# Nanobody recognition of a putative bacterial transcriptional regulator

The target was a putative transcriptional regulator from bacteria, possibly a single domain of the full protein.

Target sequence: MSKLKPTNPDFLNGVPELLVLQLLARTPMHGYELVRSIARATDTQLEFGEGCIYPILHRLEREGLLAGETVQAGKRTRIVYRVTAAGLQRLAQSTSAWEAVVASVNRVLQGGGDADTAMA

Starting nanobody (VHH), 117 residues: QVQLAESGGGLVQPGGSLRLSCSASGGSGRIWVMGWYRQAPGKQRELVASIDTTDPSGTNYADSVKGRFTISRDNVEKRVYLEMNNLKPEDTAVYYCNAIEGDDLYWGQGTQVTVSS

Predicted complex (target, then binder):
């Protein structure tokens, strides 16, 4: 598929959040590294720019699902994000929902996928 | 680096109003969040209000100021406002503007707000 431009934003609406929670649950990191980590982890098949990811980070922090912790790096005060306990609960729920959606969509796309019906 | 300049602080009587303004200049990236914190003597700095610059519904307020304070932004300029109504003595503090650009947090120098008869 060519770049999934915003032509189907609802199809991908929940995917960036799921990936954000999963990667930050594995390793707390800066937003910049998170953007790069998503591209690497998906073999560049899913790329979400800073304009998508940073608003998600700030929304999730506002909702208490992430915590932004300040770290002093020389003169700079930088923010590292980690997943909270509430965020881990959301990640588990979203992962289960995603798996159910994938299974349902795959059943339709495979036309039932039943080689036995083709034997008739 | 982002530089933040606050204005609008001052002395006001209880029940009065003030409007704080903060402008951001410099920097090389997009500012994602701007907001206001305050610090009273002997207390830790606390969030007052924040606004996401790309999502108008992305506002957050401290419980103690809900219904009295309103944060807003100027979409054309990197500027944020805090309208403070029905001010109380407990609102007395130094108010700091902050901004998040990329992964970096920046602070202004602060502006004093004093609510006293």
């Amino acid at each position: 598929m060519s770049k999934l431009k915003p032509t189907n934003p609802d199809f991908l609406n929940g995917v960036p959040e799921l990936l954000v929670l999963q990667l930050l649950a594995r390793t707390p990191m800066h937003g910049y590294e998170l953007v790069r980590s998503i591209a690497r982890a998906t073999d560049t098949q899913l790329e979400f720019g800073e304009g998508c990811i940073y608003p998600i980070l700030h929304r999730l922090e506002r909702e208490g699902l992430l915590a932004g912790e300040t770290v002093q790096a020389g003169k700079r005060t930088r923010i590292v994000y980690r997943v909270t306990a509430a965020g881990l609960q959301r990640l588990a729920q979203s992962t289960s929902a995603w798996e159910a959606v994938v299974a349902s969509v795959n059943r339709v796309l495979q036309g039932g996928g039943d080689a036995d019906t083709a034997m008739a | 680096q982002v530089q933040l300049a606050e204005s609008g602080g001052g002395l006001v009587q209880p029940g009065g109003s003030l409007r704080l303004s903060c402008s951001a200049s410099g920097g090389s990236g997009r500012i994602w969040v701007m907001g206001w914190y305050r610090q009273a003597p002997g207390k830790q700095r606390e969030l007052v209000a924040s606004i996401d610059t790309t999502d108008p519904s992305g506002t957050n307020y401290a419980d103690s100021v809900k219904g009295r304070f309103t944060i807003s932004r100027d979409n054309v300029e990197k500027r944020v406002y805090l309208e403070m109504n029905n001010l109380k003595p407990e609102d007395t503090a130094v108010y700091y503007c902050n901004a998040i650009e990329g992964d970096d947090l920046y602070w202004g120098q602060g502006t004093q707000v004093t609510v006293s008869s």

Residues are numbered sequentially along each chain, without an antibody numbering scheme. All structures and binding outcomes here were predictions, with no experimental measurement behind them.

The site on the target comprised a helical face bearing Tyr54, Pro55, His58, Glu61 and Arg62, a strand running from Arg76 to Ile79, and the segment from His30 to Tyr32. The nanobody's CDR1 and CDR2 loops met the helical face, while CDR3 reached the strand and the His30 segment. Each trial altered the nanobody and was compared with the parent sequence, the best design up to that point.

## 1. Gly102Ala

Gly102, in CDR3, grazed the target's Tyr54. The predicted effect of Gly102Ala on binding was detrimental, and the parent was kept. Alanine made the same marginal contact, so the contacts did not explain the loss. The loop may have needed glycine's backbone freedom.

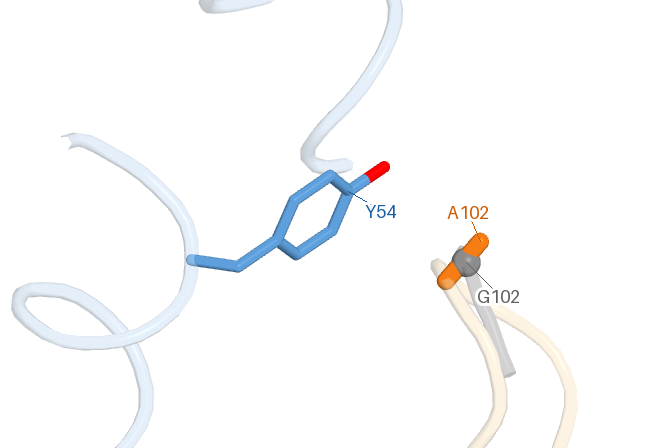
Gly102Ala beside Tyr54, with the old side chain gray, the new one orange and target residues blue. Only one of the repeated predictions is pictured each time, with dashes for its possible hydrogen bonds; the text follows the consensus of the predictions, so the two can differ.

## 2. Asp103Glu

Asp103, in CDR3, packed against the target's His30, Gly31 and Tyr54. It hydrogen-bonded to Tyr54 and the backbone of Gly31 and Tyr32, while its own backbone paired with that of Ile79. Asp103Glu was flagged for a large fall in predicted affinity and was discarded. No reliable pose emerged. Glutamate kept the charge, but its extra methylene probably carried the carboxylate past its partners.

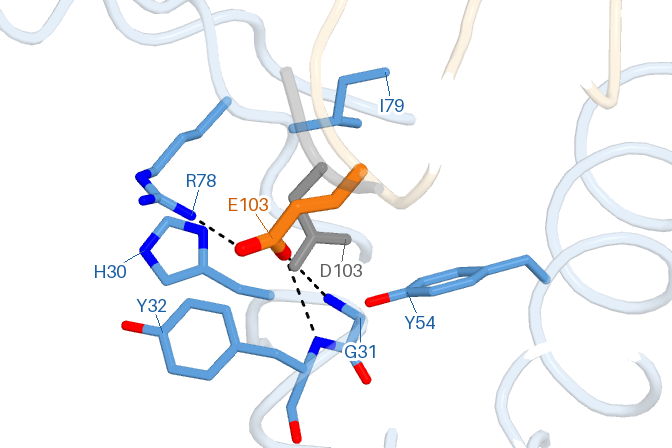
Asp103Glu with the target's His30, Gly31, Tyr32, Tyr54, Arg78 and Ile79.

## 3. Thr59Val and Asp103Val

Thr59, in CDR2, brushed the target's Arg62, and Asp103 held the polar network just described. The model suggested that Thr59Val with Asp103Val left affinity far lower, so the parent stood. The variant could not be placed with confidence. Valine cannot accept side-chain hydrogen bonds, making position 103 the likelier cause, although the pair was not separated.

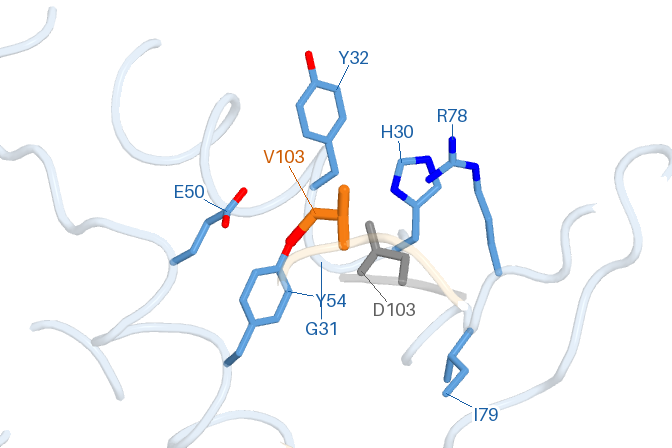
Asp103Val with target residues including His30, Gly31, Tyr32 and Tyr54.

## 4. Val33Lys and Thr59Tyr

Val33, in CDR1, lay against the target's His58, while Thr59 only skimmed Arg62. The Val33Lys and Thr59Tyr variant was predicted to be a better binder and became the parent sequence. Lys33 kept the His58 contact and added a salt bridge to Glu61, whereas Tyr59 remained peripheral. Lysine's combination of a hydrocarbon stem and a charged tip plausibly helped, but neither substitution was tested alone.

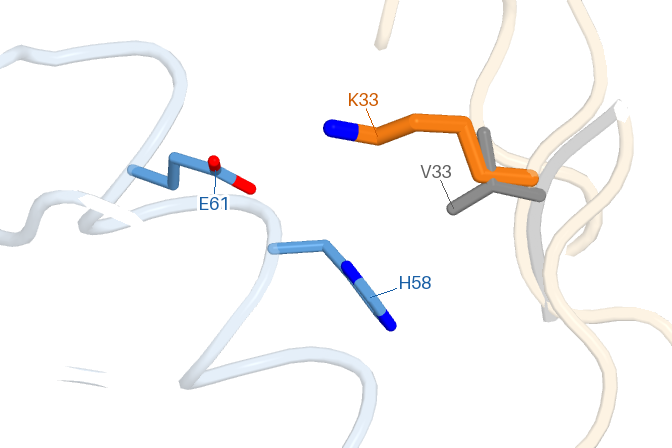
Val33Lys with the target's His58 and Glu61.

## 5. Lys33Thr and Gly58Gln

Lys33 engaged the target's His58 and Glu61, and the nanobody's Gly58, in CDR2, lay at the edge of Arg62. The computed effect of Lys33Thr with Gly58Gln was strongly detrimental, and neither was retained. No dependable pose was obtained. Threonine lacks lysine's reach and charge, and replacing glycine may also have strained CDR2.

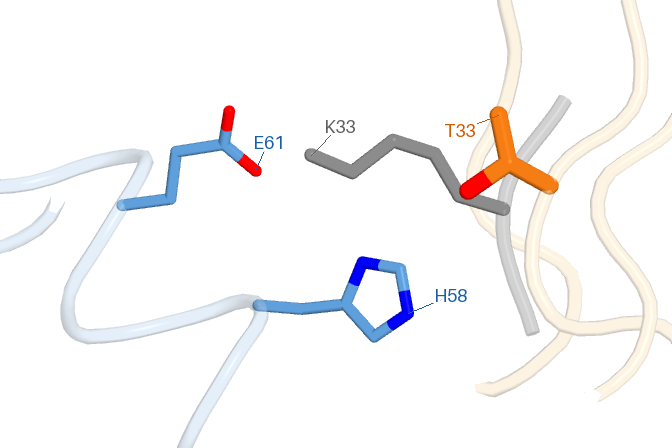
Lys33Thr with the target's His58 and Glu61.

## 6. Thr54Pro

The nanobody's Thr54, in CDR2, made only glancing contact with the target's Pro55. Predicted affinity rose with Thr54Pro, and the substitution was carried forward. The new proline packed against Pro55. Its ring probably supplied a better nonpolar partner and may also have stiffened the loop in a useful shape.

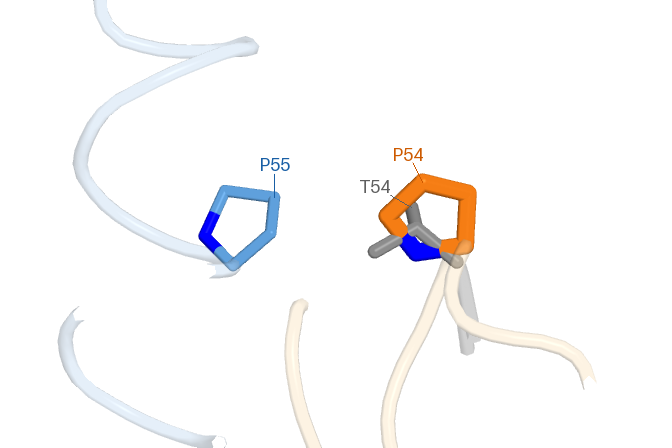
Thr54Pro beside the target's Pro55.

## 7. Lys33Ile and Ser57Tyr

Lys33 still engaged the target's His58 and Glu61, while Ser57, in CDR2, grazed Arg62. According to the model, Lys33Ile with Ser57Tyr left affinity lower than before, so the parent was kept. Ile33 retained the His58 packing but could not pair with Glu61, and Tyr57 gained nothing. A salt bridge that the parent's Asp103 made with the target's Arg78 also disappeared. Either lost ion pair could have contributed.

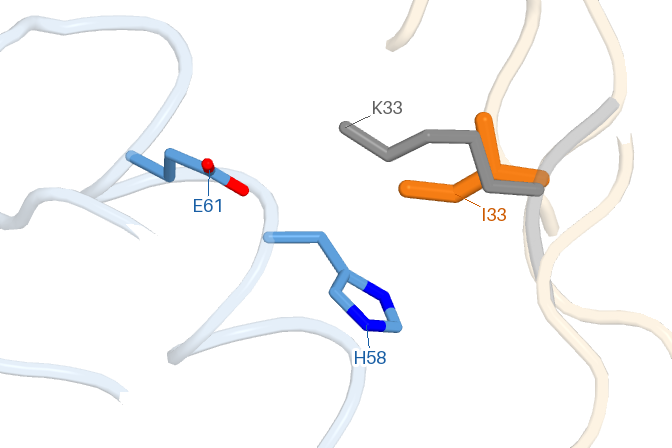
Lys33Ile with the target's His58 and Glu61.

## 8. Asp104Trp and Tyr106Lys

In CDR3, Asp104 formed salt bridges with the target's Arg76 and Arg78, while Tyr106 had no persistent target contact. The variant carrying Asp104Trp and Tyr106Lys was a better predicted binder and became the parent sequence. Trp104 packed across Ala73, Arg76, Thr77 and Arg78, and Lys106 made no lasting contact. Arginine offers an aliphatic stem and a flat guanidinium group, so covering these with an indole may have outweighed the lost salt bridges. A contribution from Lys106 could not be excluded.

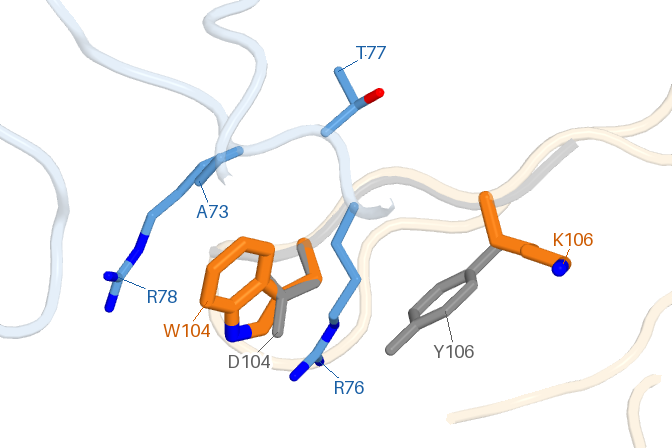
Asp104Trp and Tyr106Lys, shown with the target's Ala73, Arg76, Thr77 and Arg78.

## 9. Asp52His and Asp55Gln

In this parent, Asp52 and Asp55 of CDR2 both formed salt bridges with the target's Arg62. The modelled effect of Asp52His with Asp55Gln on binding was severely detrimental, and both aspartates were kept. His52 packed against His58 and Arg62 and hydrogen-bonded to the latter, but Gln55 lost steady contact. Neutral contacts apparently could not replace the negative charge around the arginine.

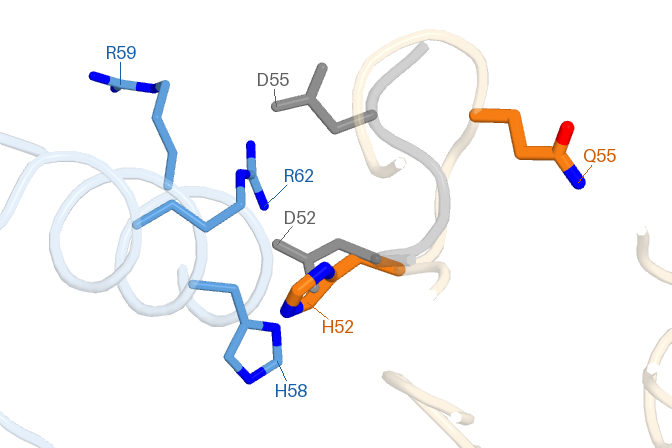
Asp52His and Asp55Gln with the target's His58, Arg59 and Arg62.

## 10. Lys33Arg and Thr53Asn

Lys33 now rested on the target's His58 without the Glu61 bridge, and Thr53, in CDR2, brushed Pro55. Predicted affinity was about level after Lys33Arg and Thr53Asn, so the parent remained. Arg33 bridged to Glu61 but gave up the His58 packing and approached the like-charged Arg62. Asn53 lost contact, while the nanobody's Ile100 gained packing on the target's Ile79. These gains and losses may have cancelled.

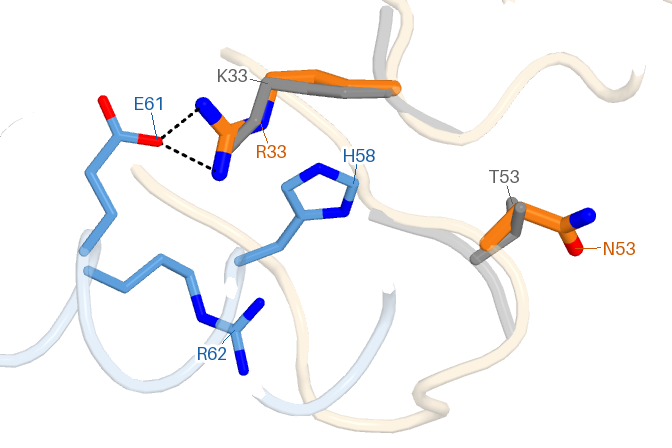
Lys33Arg and Thr53Asn with the target's His58, Glu61 and Arg62.

## 11. Gly102Asn and Leu105Ala

Gly102 skimmed the target's Tyr54. Leu105, also in CDR3, packed against Thr77 and Ile79 and made a backbone hydrogen bond with Thr77. The model indicated lower affinity for Gly102Asn with Leu105Ala, and the pair was dropped. Both positions kept their contacts, and the nanobody's Asp52 and Ile100 gained packing on His58 and Ile79, respectively. The contacts thus left the decline unexplained, though alanine's smaller surface or the loss of glycine could have been responsible.

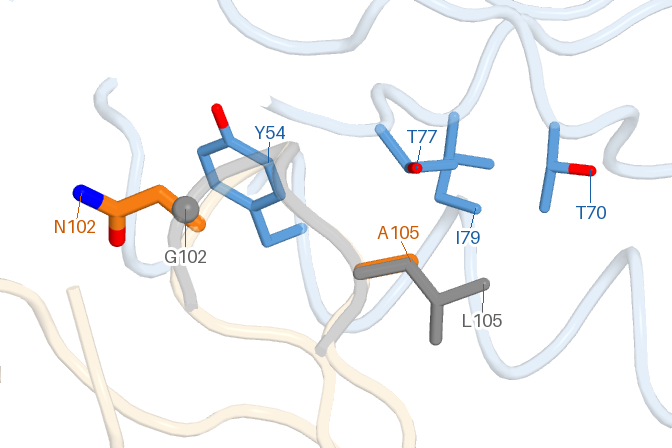
Leu105Ala and Gly102Asn with the target's Tyr54, Thr70, Thr77 and Ile79.

## 12. Asp52Gln

Asp52 was ion-paired with the target's Arg62. The Asp52Gln variant was computed to be a worse binder than the parent and was set aside. Gln52 hydrogen-bonded to Arg62 and the backbone of His58, and also packed on His58, while the nanobody's Trp32 gained contact with the target's Gly51. This single substitution suggested that the charge mattered more than the added contacts.

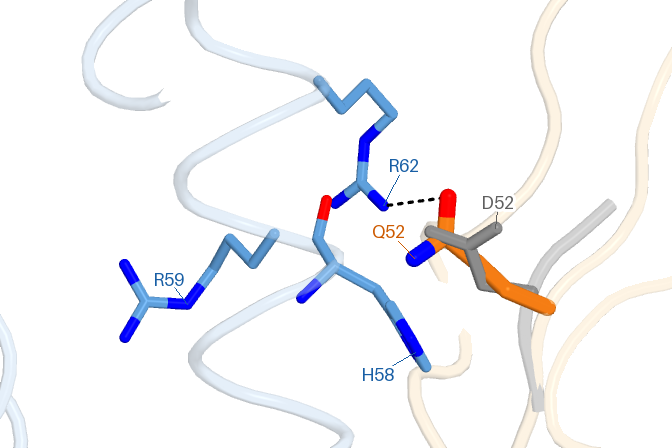
Asp52Gln with the target's His58, Arg59 and Arg62.

## 13. Trp104Glu and Leu105Tyr

Trp104 covered the target's Ala73 and Arg76 to Arg78, and Leu105 lay along Thr77 and Ile79. Trp104Glu with Leu105Tyr had a strongly detrimental predicted effect, leaving the parent in place. No credible complex was modelled. Glutamate removed the aromatic surface, and tyrosine may have been too bulky beside the strand, but their shares could not be apportioned.

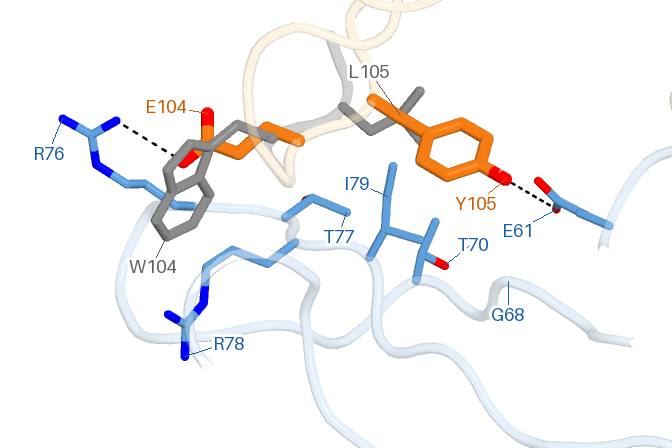
Trp104Glu and Leu105Tyr with target residues including Arg76, Thr77, Arg78 and Ile79.

## 14. Gly58Ile and Tyr59Trp

The nanobody's Gly58 and Tyr59 both lay at the fringe of the target's Arg62. Gly58Ile with Tyr59Trp sent predicted affinity sharply down and was not adopted. Ile58 packed on Arg62 and Ile100 on Ile79, but Trp59 made no steady contact. The nanobody's Pro54 also lost its packing on Pro55, and Asp55 its bridge to Arg62, suggesting that the added bulk had displaced CDR2.

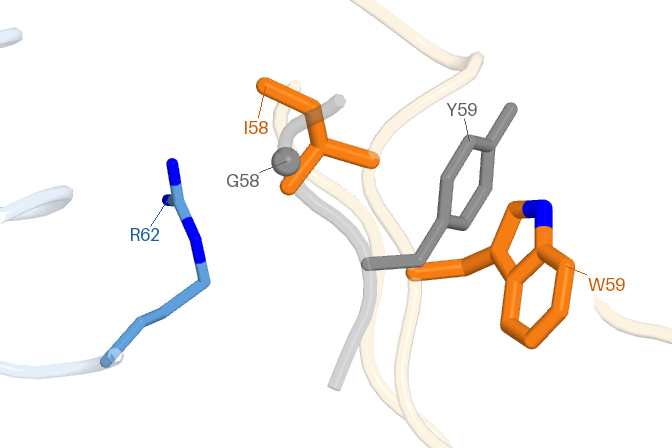
Gly58Ile and Tyr59Trp near the target's Arg62.

## 15. Thr53Lys and Leu105Pro

Thr53 grazed the target's Pro55, while Leu105 packed on Thr77 and Ile79 and bonded to the Thr77 backbone. The model put affinity far lower after Thr53Lys and Leu105Pro, and the parent was retained. Lys53 made no lasting contact, and Pro105 kept only the Ile79 packing. Added packing by the nanobody's Trp32, Asp52 and Ile100 did not compensate. Proline has no amide hydrogen to donate, so broken backbone pairing was a likely contributor.

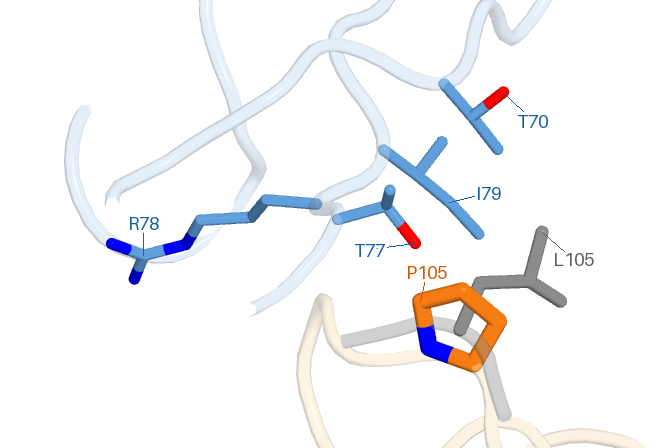
Leu105Pro with the target's Thr70, Thr77, Arg78 and Ile79.

## 16. Asp103Thr

In this parent, Asp103 supplemented its original network with a hydrogen bond to the target's His30 and a salt bridge to Arg78. The Asp103Thr variant was predicted to bind far worse and was discarded. Its pose was uncertain. A neutral hydroxyl presumably could not stand in for a carboxylate, and the glutamate result implied that length mattered as well.

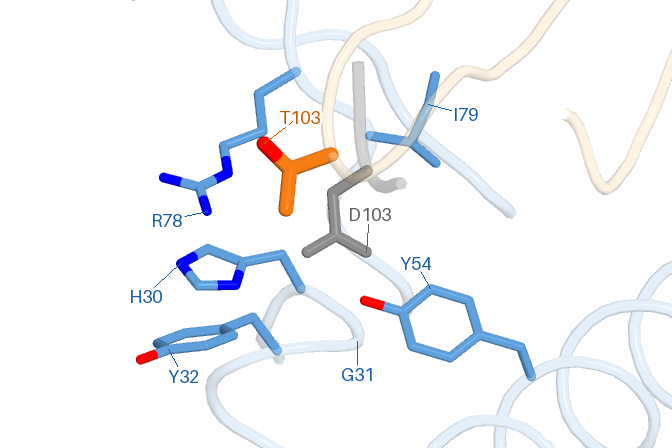
Asp103Thr laid onto the parent's pose, with the target's His30, Gly31, Tyr32, Tyr54, Arg78 and Ile79.

## 17. Asp52Asn

Asp52 again began with its salt bridge to the target's Arg62. The effect of Asp52Asn on computed binding was detrimental, so aspartate stayed. Asn52 only brushed His58 and Arg62. Because asparagine nearly matches aspartate in shape, the loss pointed to charge, consistent with the histidine and glutamine variants.

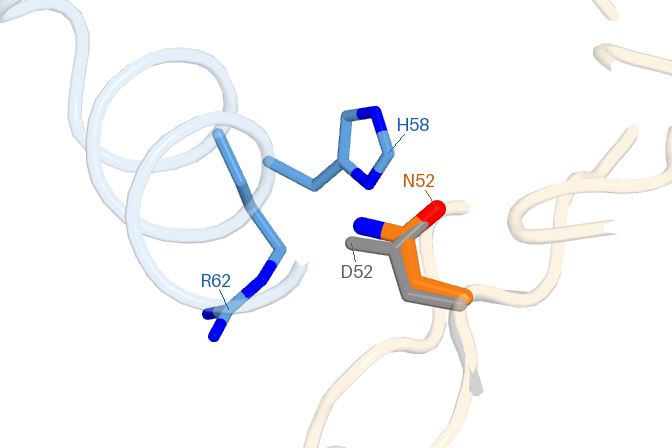
Asp52Asn with the target's His58 and Arg62.

## 18. Lys33Tyr and Tyr59Lys

Lys33 packed against the target's His58, and Tyr59 skimmed Arg62. Predicted affinity fell steeply with Lys33Tyr and Tyr59Lys, and neither was kept. The model found no convincing pose. A rigid ring may have fitted poorly against His58, or Lys59 may have been repelled by Arg62.

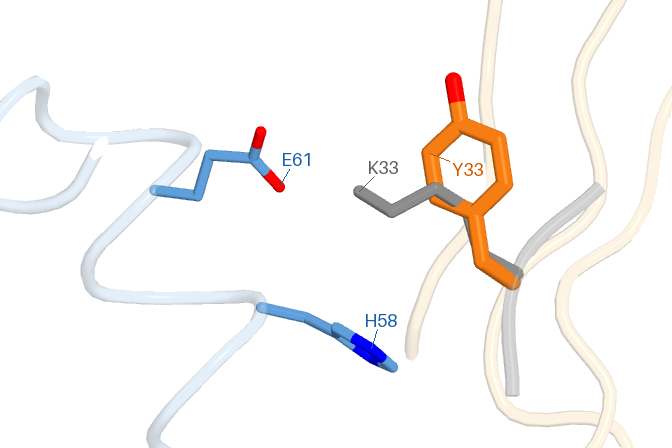
Lys33Tyr with the target's His58 and Glu61.

## 19. Lys33Ile and Trp104Asp

Lys33 lay on the target's His58, and Trp104 spanned Ala73 and Arg76 to Arg78. The model suggested that Lys33Ile with Trp104Asp left affinity much lower, so the parent stood. No trustworthy pose resulted. Both isoleucine and aspartate had been accommodated at these positions in earlier designs, so the collapse may have reflected weakening CDR1 and CDR3 together.

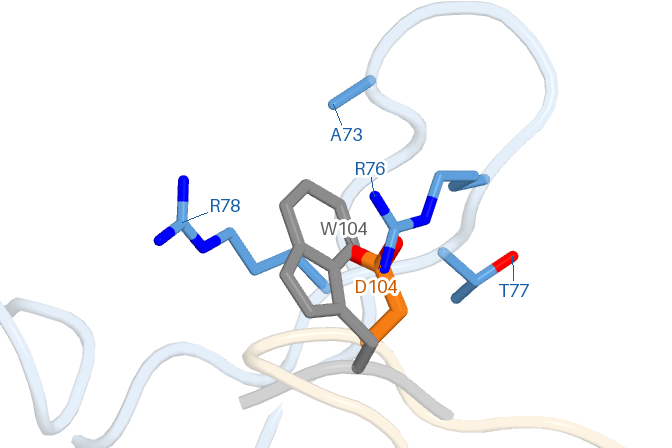
Trp104Asp laid onto the parent's pose, with the target's Ala73, Arg76, Thr77 and Arg78.

## The final design

The best design was that of trial 8, carrying Val33Lys, Thr54Pro, Thr59Tyr, Asp104Trp and Tyr106Lys. It was predicted to bind far better than the starting nanobody, and its interface was modelled with confidence.

Final sequence: QVQLAESGGGLVQPGGSLRLSCSASGGSGRIWKMGWYRQAPGKQRELVASIDTPDPSGYNYADSVKGRFTISRDNVEKRVYLEMNNLKPEDTAVYYCNAIEGDWLKWGQGTQVTVSS

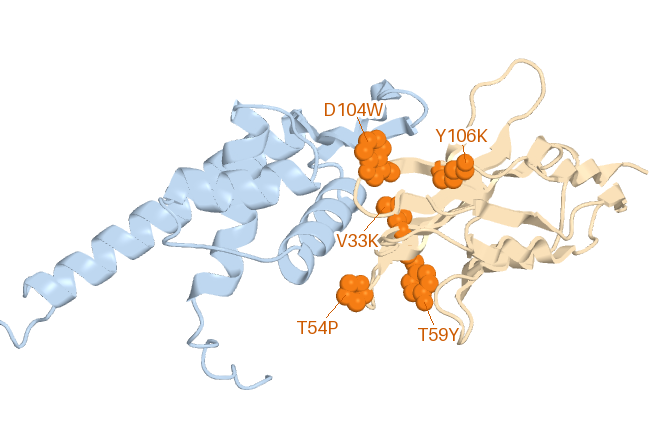
The final complex, with the target pale blue, the nanobody pale orange and the side chains that differ from the start as orange spheres.

## What the target asks of a binder

Along the target's strand and His30 segment, the predictions favored Asp103, a short carboxylate able to reach His30, Tyr54, Arg78 and the backbone of Gly31 and Tyr32. They favored flanking it with a flexible Gly102 and a broad aromatic Trp104 over the arginines. Leu105 followed, supplying hydrophobic packing and backbone pairing with Thr77.

On the helical face, they favored acidic residues at nanobody positions 52 and 55 opposite the target's Arg62, Pro54 against Pro55, and a long, basic side chain at position 33 near His58 and Glu61. The nanobody's Trp32 packed on the target's Glu50, Tyr54, Pro55 and His58, and framework Asn60 on Arg62, but neither was varied.

The clearest things to avoid, on these predictions, were lengthening or neutralizing Asp103, removing the charge at position 52 and replacing Gly102. Evidence from paired substitutions also argued against bulk at nanobody position 58, an acid in place of Trp104, and proline, alanine or tyrosine at 105.